A binder at this site faced a mixed chemical problem. Methionines, phenylalanines and other nonpolar side chains lay among arginines, lysines and histidines, so a helical partner had to cover greasy surface while accommodating polar and charged groups. The target was a MarR-family DNA-binding transcriptional regulator from Eubacteriales. All structures here were computed, and every verdict on binding came from a score for a predicted interface, with nothing measured.

Target sequence: MADIQDDRKLEETITRELFTSFSNVRKLMGKVHSNRVLHPAEFMMLGAIHHGGGKCGEDKGEDCAPGVSISELCKRAHSTKSATSKMLKGLEEKDYIKRITDTRDRRVVYITLTETGNEIIQDSTKRIHEFMEKTIQKMGEEEARNLIHTLNRLYDAMQEVTKESDESSTL

Starting binder sequence: SEEEVDEELRSILWRILVRSEEEENYEIIFSSFSILYNWERMSRRQRKRAVNMMLFLTPIEEVEDEELRELLRELRRVVRR

Folding the sequences together gives this model.
Amino acid sequence: MADIQDDRKLEETITRELFTSFSNVRKLMGKVHSNRVLHPAEFMMLGAIHHGGGKCGEDKGEDCAPGVSISELCKRAHSTKSATSKMLKGLEEKDYIKRITDTRDRRVVYITLTETGNEIIQDSTKRIHEFMEKTIQKMGEEEARNLIHTLNRLYDAMQEVTKESDESSTL
Amino acid sequence: SEEEVDEELRSILWRILVRSEEEENYEIIFSSFSILYNWERMSRRQRKRAVNMMLFLTPIEEVEDEELRELLRELRRVVRR
Repeated sequence: MADIQDDRKLEETITRELFTSFSNVRKLMGKVHSNRVLHPAEFMMLGAIHHGGGKCGEDKGEDCAPGVSISELCKRAHSTKSATSKMLKGLEEKDYIKRITDTRDRRVVYITLTETGNEIIQDSTKRIHEFMEKTIQKMGEEEARNLIHTLNRLYDAMQEVTKESDESSTL
Repeated sequence: SEEEVDEELRSILWRILVRSEEEENYEIIFSSFSILYNWERMSRRQRKRAVNMMLFLTPIEEVEDEELRELLRELRRVVRR
């Protein structure tokens, strides 16, 4: 009787400590990314514009669109035109994007990155990588590899439990 | 199709990222951003694995924002298809 309650209390303590550790790391990482010049959602929007526009410019001639339409960006973000337009307005005010009007149809407007926009997304990418590299250096390579191994074992254990629940084989 | 599920997951994650930033929910900001940032470098299997881990670590009913809770429930429904 006492041994069963002691075991349950120990397991609850380990579970609490595990979730607390994950929560602390996730909160720190989220705060670090949110305190950068380019907020995470802005970074993703600029990335969508970068990948969606003008790749085949000079190489392919006139076959490529000069940028990405607002409709296309809404599809990628699965967001309303209003929410997408609000973010684009903010990015335009920062001089990260510009509008290009189709010379044949003035109703068609494309969005593309400015030179400043290209620079800020490259800088933000570099800073993300540098943060993690410095963090791993402070942990040490051996400890970082042990963490990776242990996280993989945790995932495998959770997957095994999930399979047992679906099959009801362990109950 | 698997391609439709994959695109729907990406779309929902984007909406989660935006809403979690508005709510200053740093845990969900990190989780959603991490998956989206690495999206093109992951297989479909790895993407589903990452989403399942995010949902495991996020007790949906403890999330205060109703819109964010509903988005997380939708993510859960889609990943299980």

The 81-residue minibinder met the target with three helices. Helix 1 lay along the target's P40, A41, M44 and H78, helix 2 stretched from the target's S23 and R26 across to F43 and I128, and helix 3 covered the target's F19, F22, Y155 and M158. Each mutant was compared with the parent, meaning the best design up to that point. Replacements always refer to the binder.

## F33L

F33L, in helix 2, was predicted to impair binding. The parent's phenylalanine sat against the target's H33, P40, F43, M44 and I128, whereas leucine no longer reached F43 or I128. The binder's Y37 also lost its contact with target I128 and its hydrogen bond to target H129. Despite small gains elsewhere, a nonpolar side chain without the ring's reach seemed insufficient, and the parent was kept.

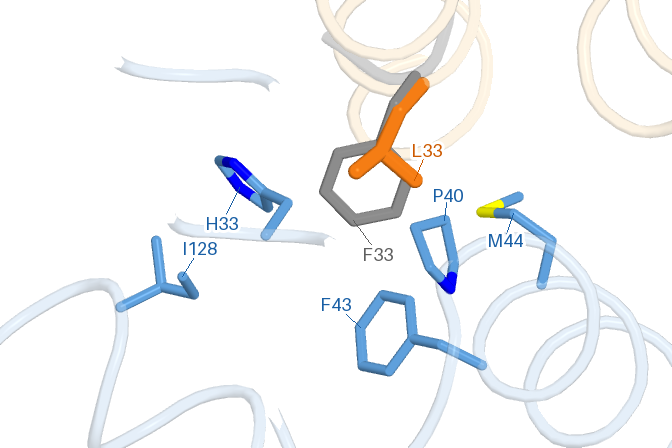
F33L among the target's H33, P40, F43, M44 and I128, with the old side chain gray, the new one orange and target residues blue. Only one of the repeated predictions is pictured each time, with dashes for its possible hydrogen bonds; the text follows the consensus of the predictions, so the two can differ.

## L17Y and I29D

With L17Y in helix 1 and I29D in helix 2, the modelled interface deteriorated sharply. The binder's L17 had rested on the target's P40, A41 and M44, while its I29 had grazed the target's G30, S34 and P40. The mutant could not be placed reliably on the target. A bulky ring or a charge beside this largely nonpolar patch could have been responsible, and neither replacement was retained.

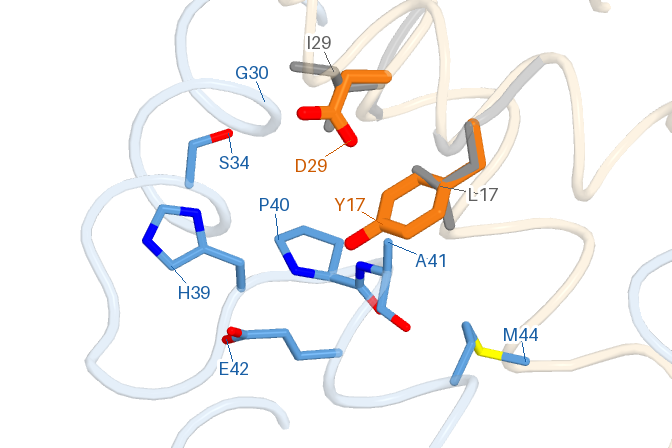
L17Y and I29D, laid onto the earlier design's pose, near the target's G30, S34, P40, A41 and M44.

## E21Y

The helix 1 mutant E21Y was far inferior by the score. Glutamate had lain against the target's P40 and A41 and hydrogen-bonded to the A41 backbone. Tyrosine touched the target's H39 and A41 but made no such bond, and the binder's L17 and F33 both slipped off target P40. The ring probably disturbed neighbouring packing as well as removing a polar anchor, so E21 stayed.

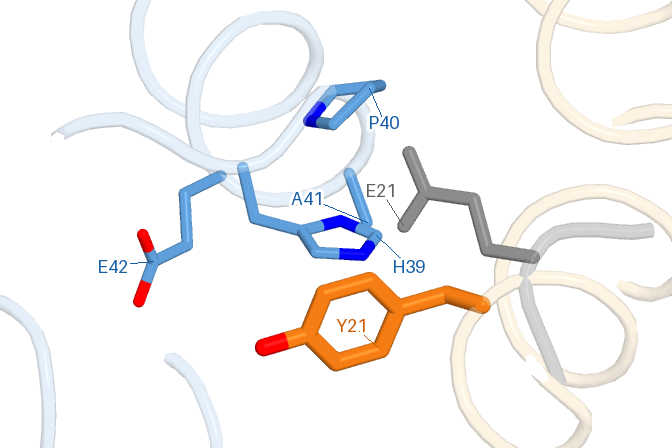
E21Y beside the target's H39, P40, A41 and E42.

## Y26D and E27L

Together, Y26D and E27L in helix 2 were predicted to impair binding severely. The binder's Y26 had covered the target's K27, G30, K31 and S34, and its E27 had hydrogen-bonded to target S23 while lying against R26 and K27. No trustworthy arrangement of the complex emerged for the mutant. Removing a broad ring and a hydrogen-bond acceptor at once left the cause unresolved, and both replacements were dropped.

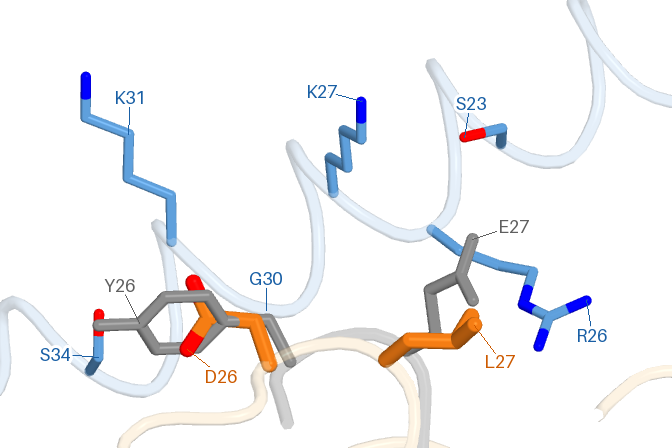
Y26D and E27L with the target's S23, R26, K27, G30, K31 and S34.

## F33T

The modelled interface deteriorated with F33T. Threonine only brushed the target's H33 and P40, giving up the ring's contacts with F43, M44 and I128. The binder's L36 also left target M44, although its Y37 moved onto that residue. As with leucine, the side chain appeared too short to span the patch, and the parent stood.

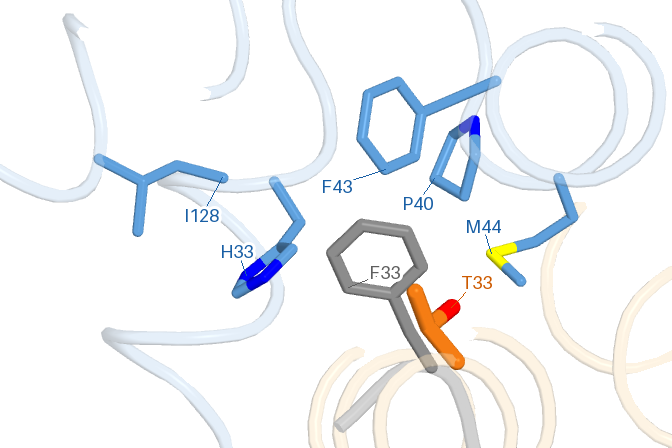
F33T with the target's H33, P40, F43, M44 and I128.

## E7D and S31D

Combining E7D in helix 1 with S31D in helix 2 gave a mutant that was superior by the score. Binder position 7 made no lasting target contact with either side chain. At position 31, serine had scarcely reached target R26, whereas aspartate formed a salt bridge with it. That charge pairing was the likelier explanation, though neither replacement was tested alone. Both went into the new parent.

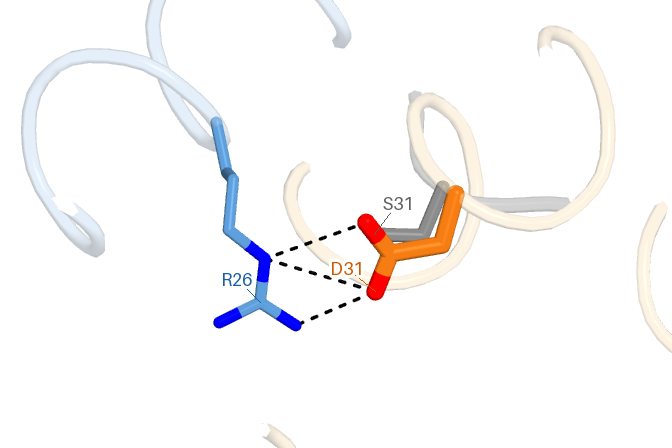
S31D beside the target's R26.

## L17I

L17I was predicted to impair binding. In this parent, leucine touched the target's P40 and A41, but isoleucine kept only P40. The two are isomers, yet isoleucine branches closer to the backbone, which presumably suited this surface less well. Leucine was retained.

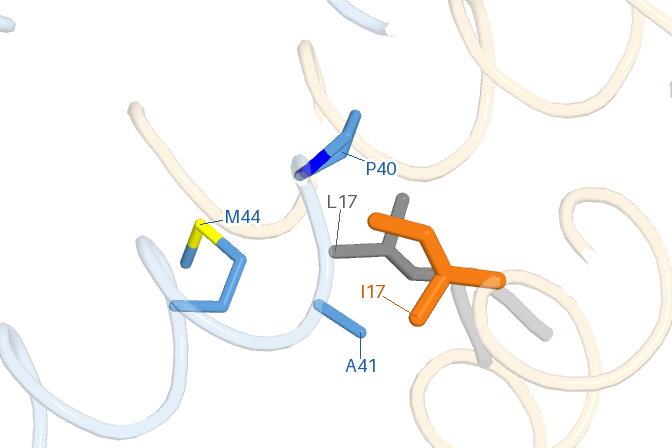
L17I near the target's P40, A41 and M44.

## F33N

The F33N mutant proved inferior by the score. Of the target residues that phenylalanine had spanned, asparagine touched only M44. The binder's R10 gained a hydrogen bond to the backbone of target R76, evidently without compensating. A small polar amide was probably a poor cover for this mostly nonpolar patch, and F33 remained.

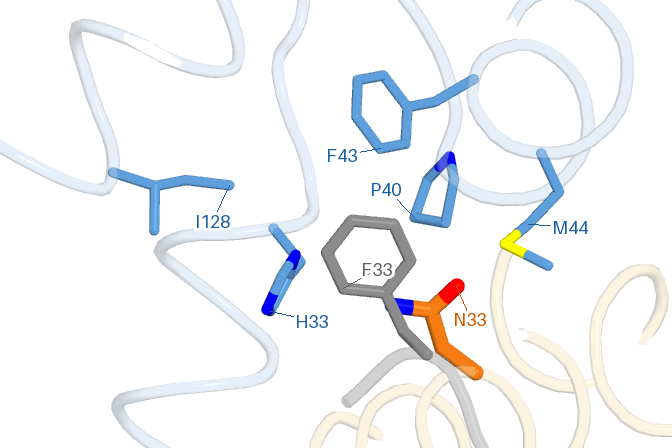
F33N with the target's H33, P40, F43, M44 and I128.

## M53E and L57F

When helix 3 received M53E and L57F, the modelled interface deteriorated greatly. Methionine had rested on the target's Y155 and M158, while glutamate made only glancing contact with Y155. At position 57, leucine had touched target R26 in this parent; phenylalanine reached the target's F19, F22 and M158, and its backbone hydrogen-bonded to R26. Those added contacts did not save the pair. A charge against nonpolar surface was a plausible cause, but the ring could not be cleared, and neither was kept.

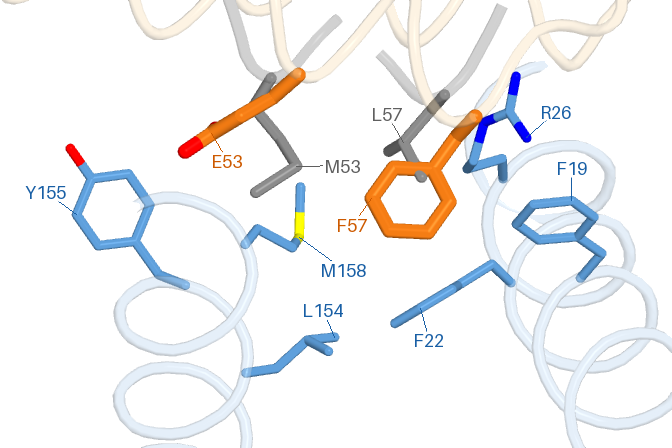
M53E and L57F among the target's F19, F22, R26, Y155 and M158.

## R45E

R45E, in helix 3, was predicted to improve binding. Neither the arginine nor the glutamate touched the target consistently, so contacts did not explain the gain. Longer-range electrostatics or an effect on the binder's own fold remained conjectures. This mutant became the parent.

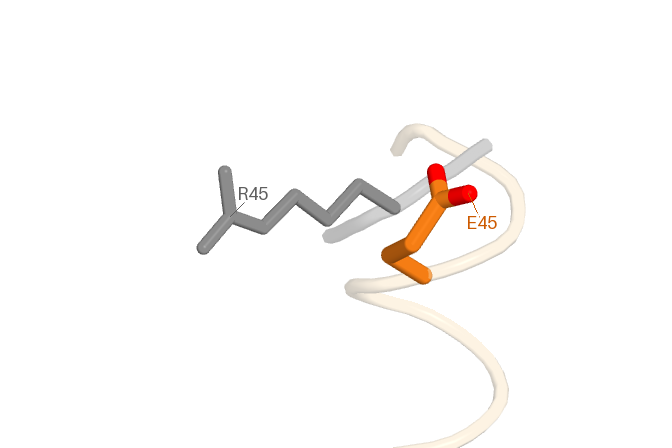
R45E, with no target residue close enough to be drawn.

## W14F and I29N

The mutant carrying W14F in helix 1 and I29N was inferior by the score. Tryptophan had lain on the target's M44, M45, A48 and A77, whereas phenylalanine here touched only target M87. Asparagine at binder position 29 just skimmed target P40. Meanwhile, the binder's E21 shifted to target H39, abandoning P40 and its hydrogen bond to the A41 backbone. Either replacement might have caused that shift, and the pair was set aside.

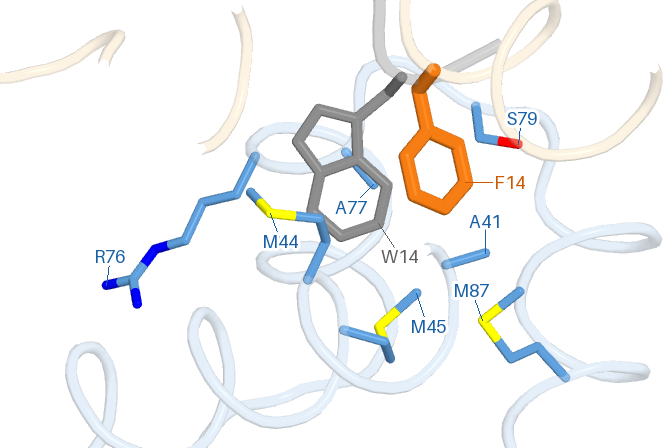
W14F near the target's A41, M44, M45, A77 and M87.

## E27F

E27F caused a large deterioration in the modelled interface. Phenylalanine still lay against the target's S23, R26 and K27, but lost the hydrogen bond to S23 and the salt bridge that glutamate made with R26 in this parent. Since the packing partners were unchanged, the carboxylate was probably what mattered, in keeping with the earlier mutant containing E27L. Glutamate stayed.

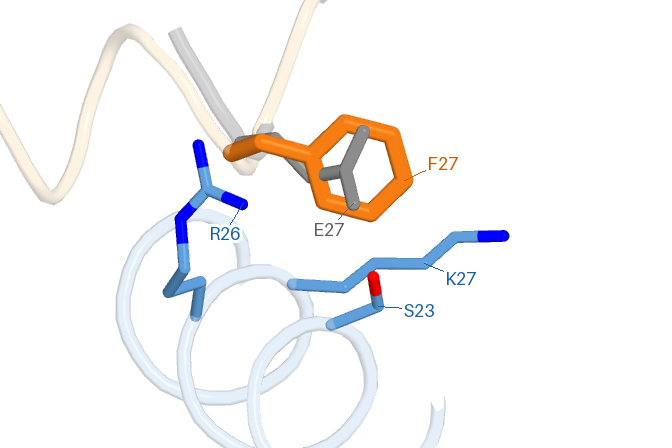
E27F against the target's S23, R26 and K27.

## Y26L and I29T

Y26L with I29T left predicted binding essentially unchanged. Leucine kept tyrosine's contacts with the target's G30 and K31 but lost K27 and S34, while threonine settled onto target P40. The binder's L17 gained target M44 and its Y37 hydrogen-bonded to target H129, though its E21 packed less against target A41. Gains and losses may have cancelled. The ring at position 26 appeared dispensable in this combination, but the parent was kept.

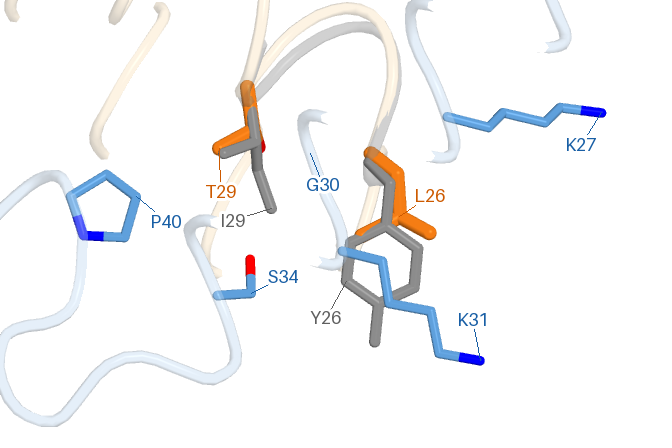
Y26L and I29T with the target's K27, G30, K31, S34 and P40.

## W14F

With W14F alone, the modelled interface improved. Phenylalanine kept the target's M44 and M45 and exchanged A48 and A77 for A41 and M87, while the binder's Y37 gained a hydrogen bond to target H129. The smaller ring seemed to fit well among the methionines. Because the earlier W14F and I29N mutant came from the same parent, the comparison implicated I29N in that loss, at least alongside F14. W14F was carried forward.

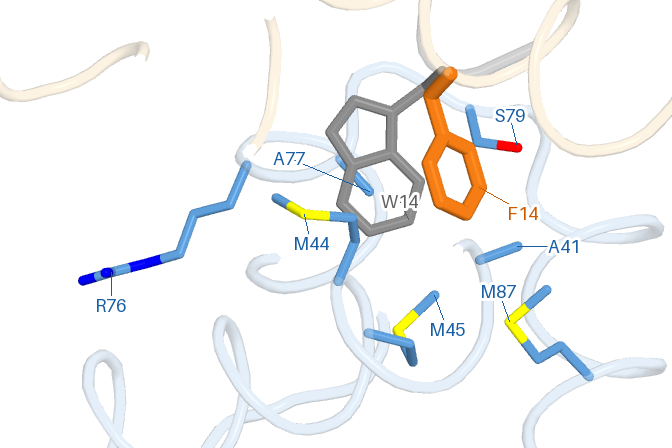
W14F among the target's A41, M44, M45, A77 and M87.

## F33I

F33I was predicted to impair binding greatly. Like leucine, isoleucine touched the target's H33, P40 and M44 but missed F43 and I128. The binder's F14 also lost target A41, and its Y37 lost target I128, despite gains by its L17 and I29. Missing the ring's reach again seemed the problem, although contacts did not clearly explain the larger penalty, and the parent differed. Phenylalanine was kept.

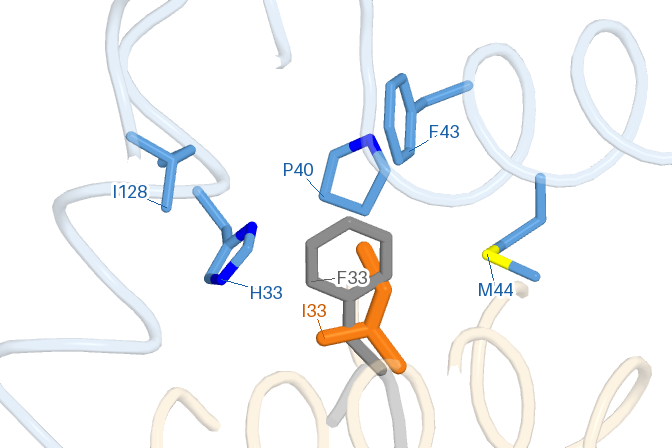
F33I with the target's H33, P40, F43, M44 and I128.

## What the predictions favored

The best design carried E7D, W14F, S31D and R45E. It was far superior to the start by the score, and its interface was predicted with confidence.

Final binder sequence: SEEEVDDELRSILFRILVRSEEEENYEIIFDSFSILYNWERMSREQRKRAVNMMLFLTPIEEVEDEELRELLRELRRVVRR

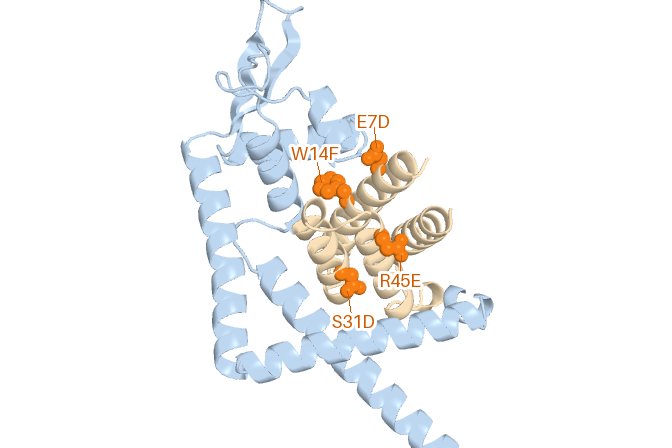
The final complex, with the target pale blue, the binder pale orange and side chains that differ from the start as orange spheres.

The predictions favored a nonpolar centre with carboxylates at its edges. Binder position 33 wanted phenylalanine, reaching the target's F43 and I128, and position 14 preferred phenylalanine among the target's methionines. Leucine suited position 17 beside target P40 and A41. The binder's E21 supplied a hydrogen bond to the target backbone, while its E27 and D31 paired with target R26. The binder's M53, F56 and L57 covered the nonpolar patch around target F19 and M158, though none was tested singly, and E45 was favored for reasons unknown.

The models argued against smaller side chains at binder position 33, isoleucine at 17, and aromatic rings in place of E21 or E27. On evidence from paired replacements only, they also cautioned against asparagine or aspartate at 29 and a charge at 53.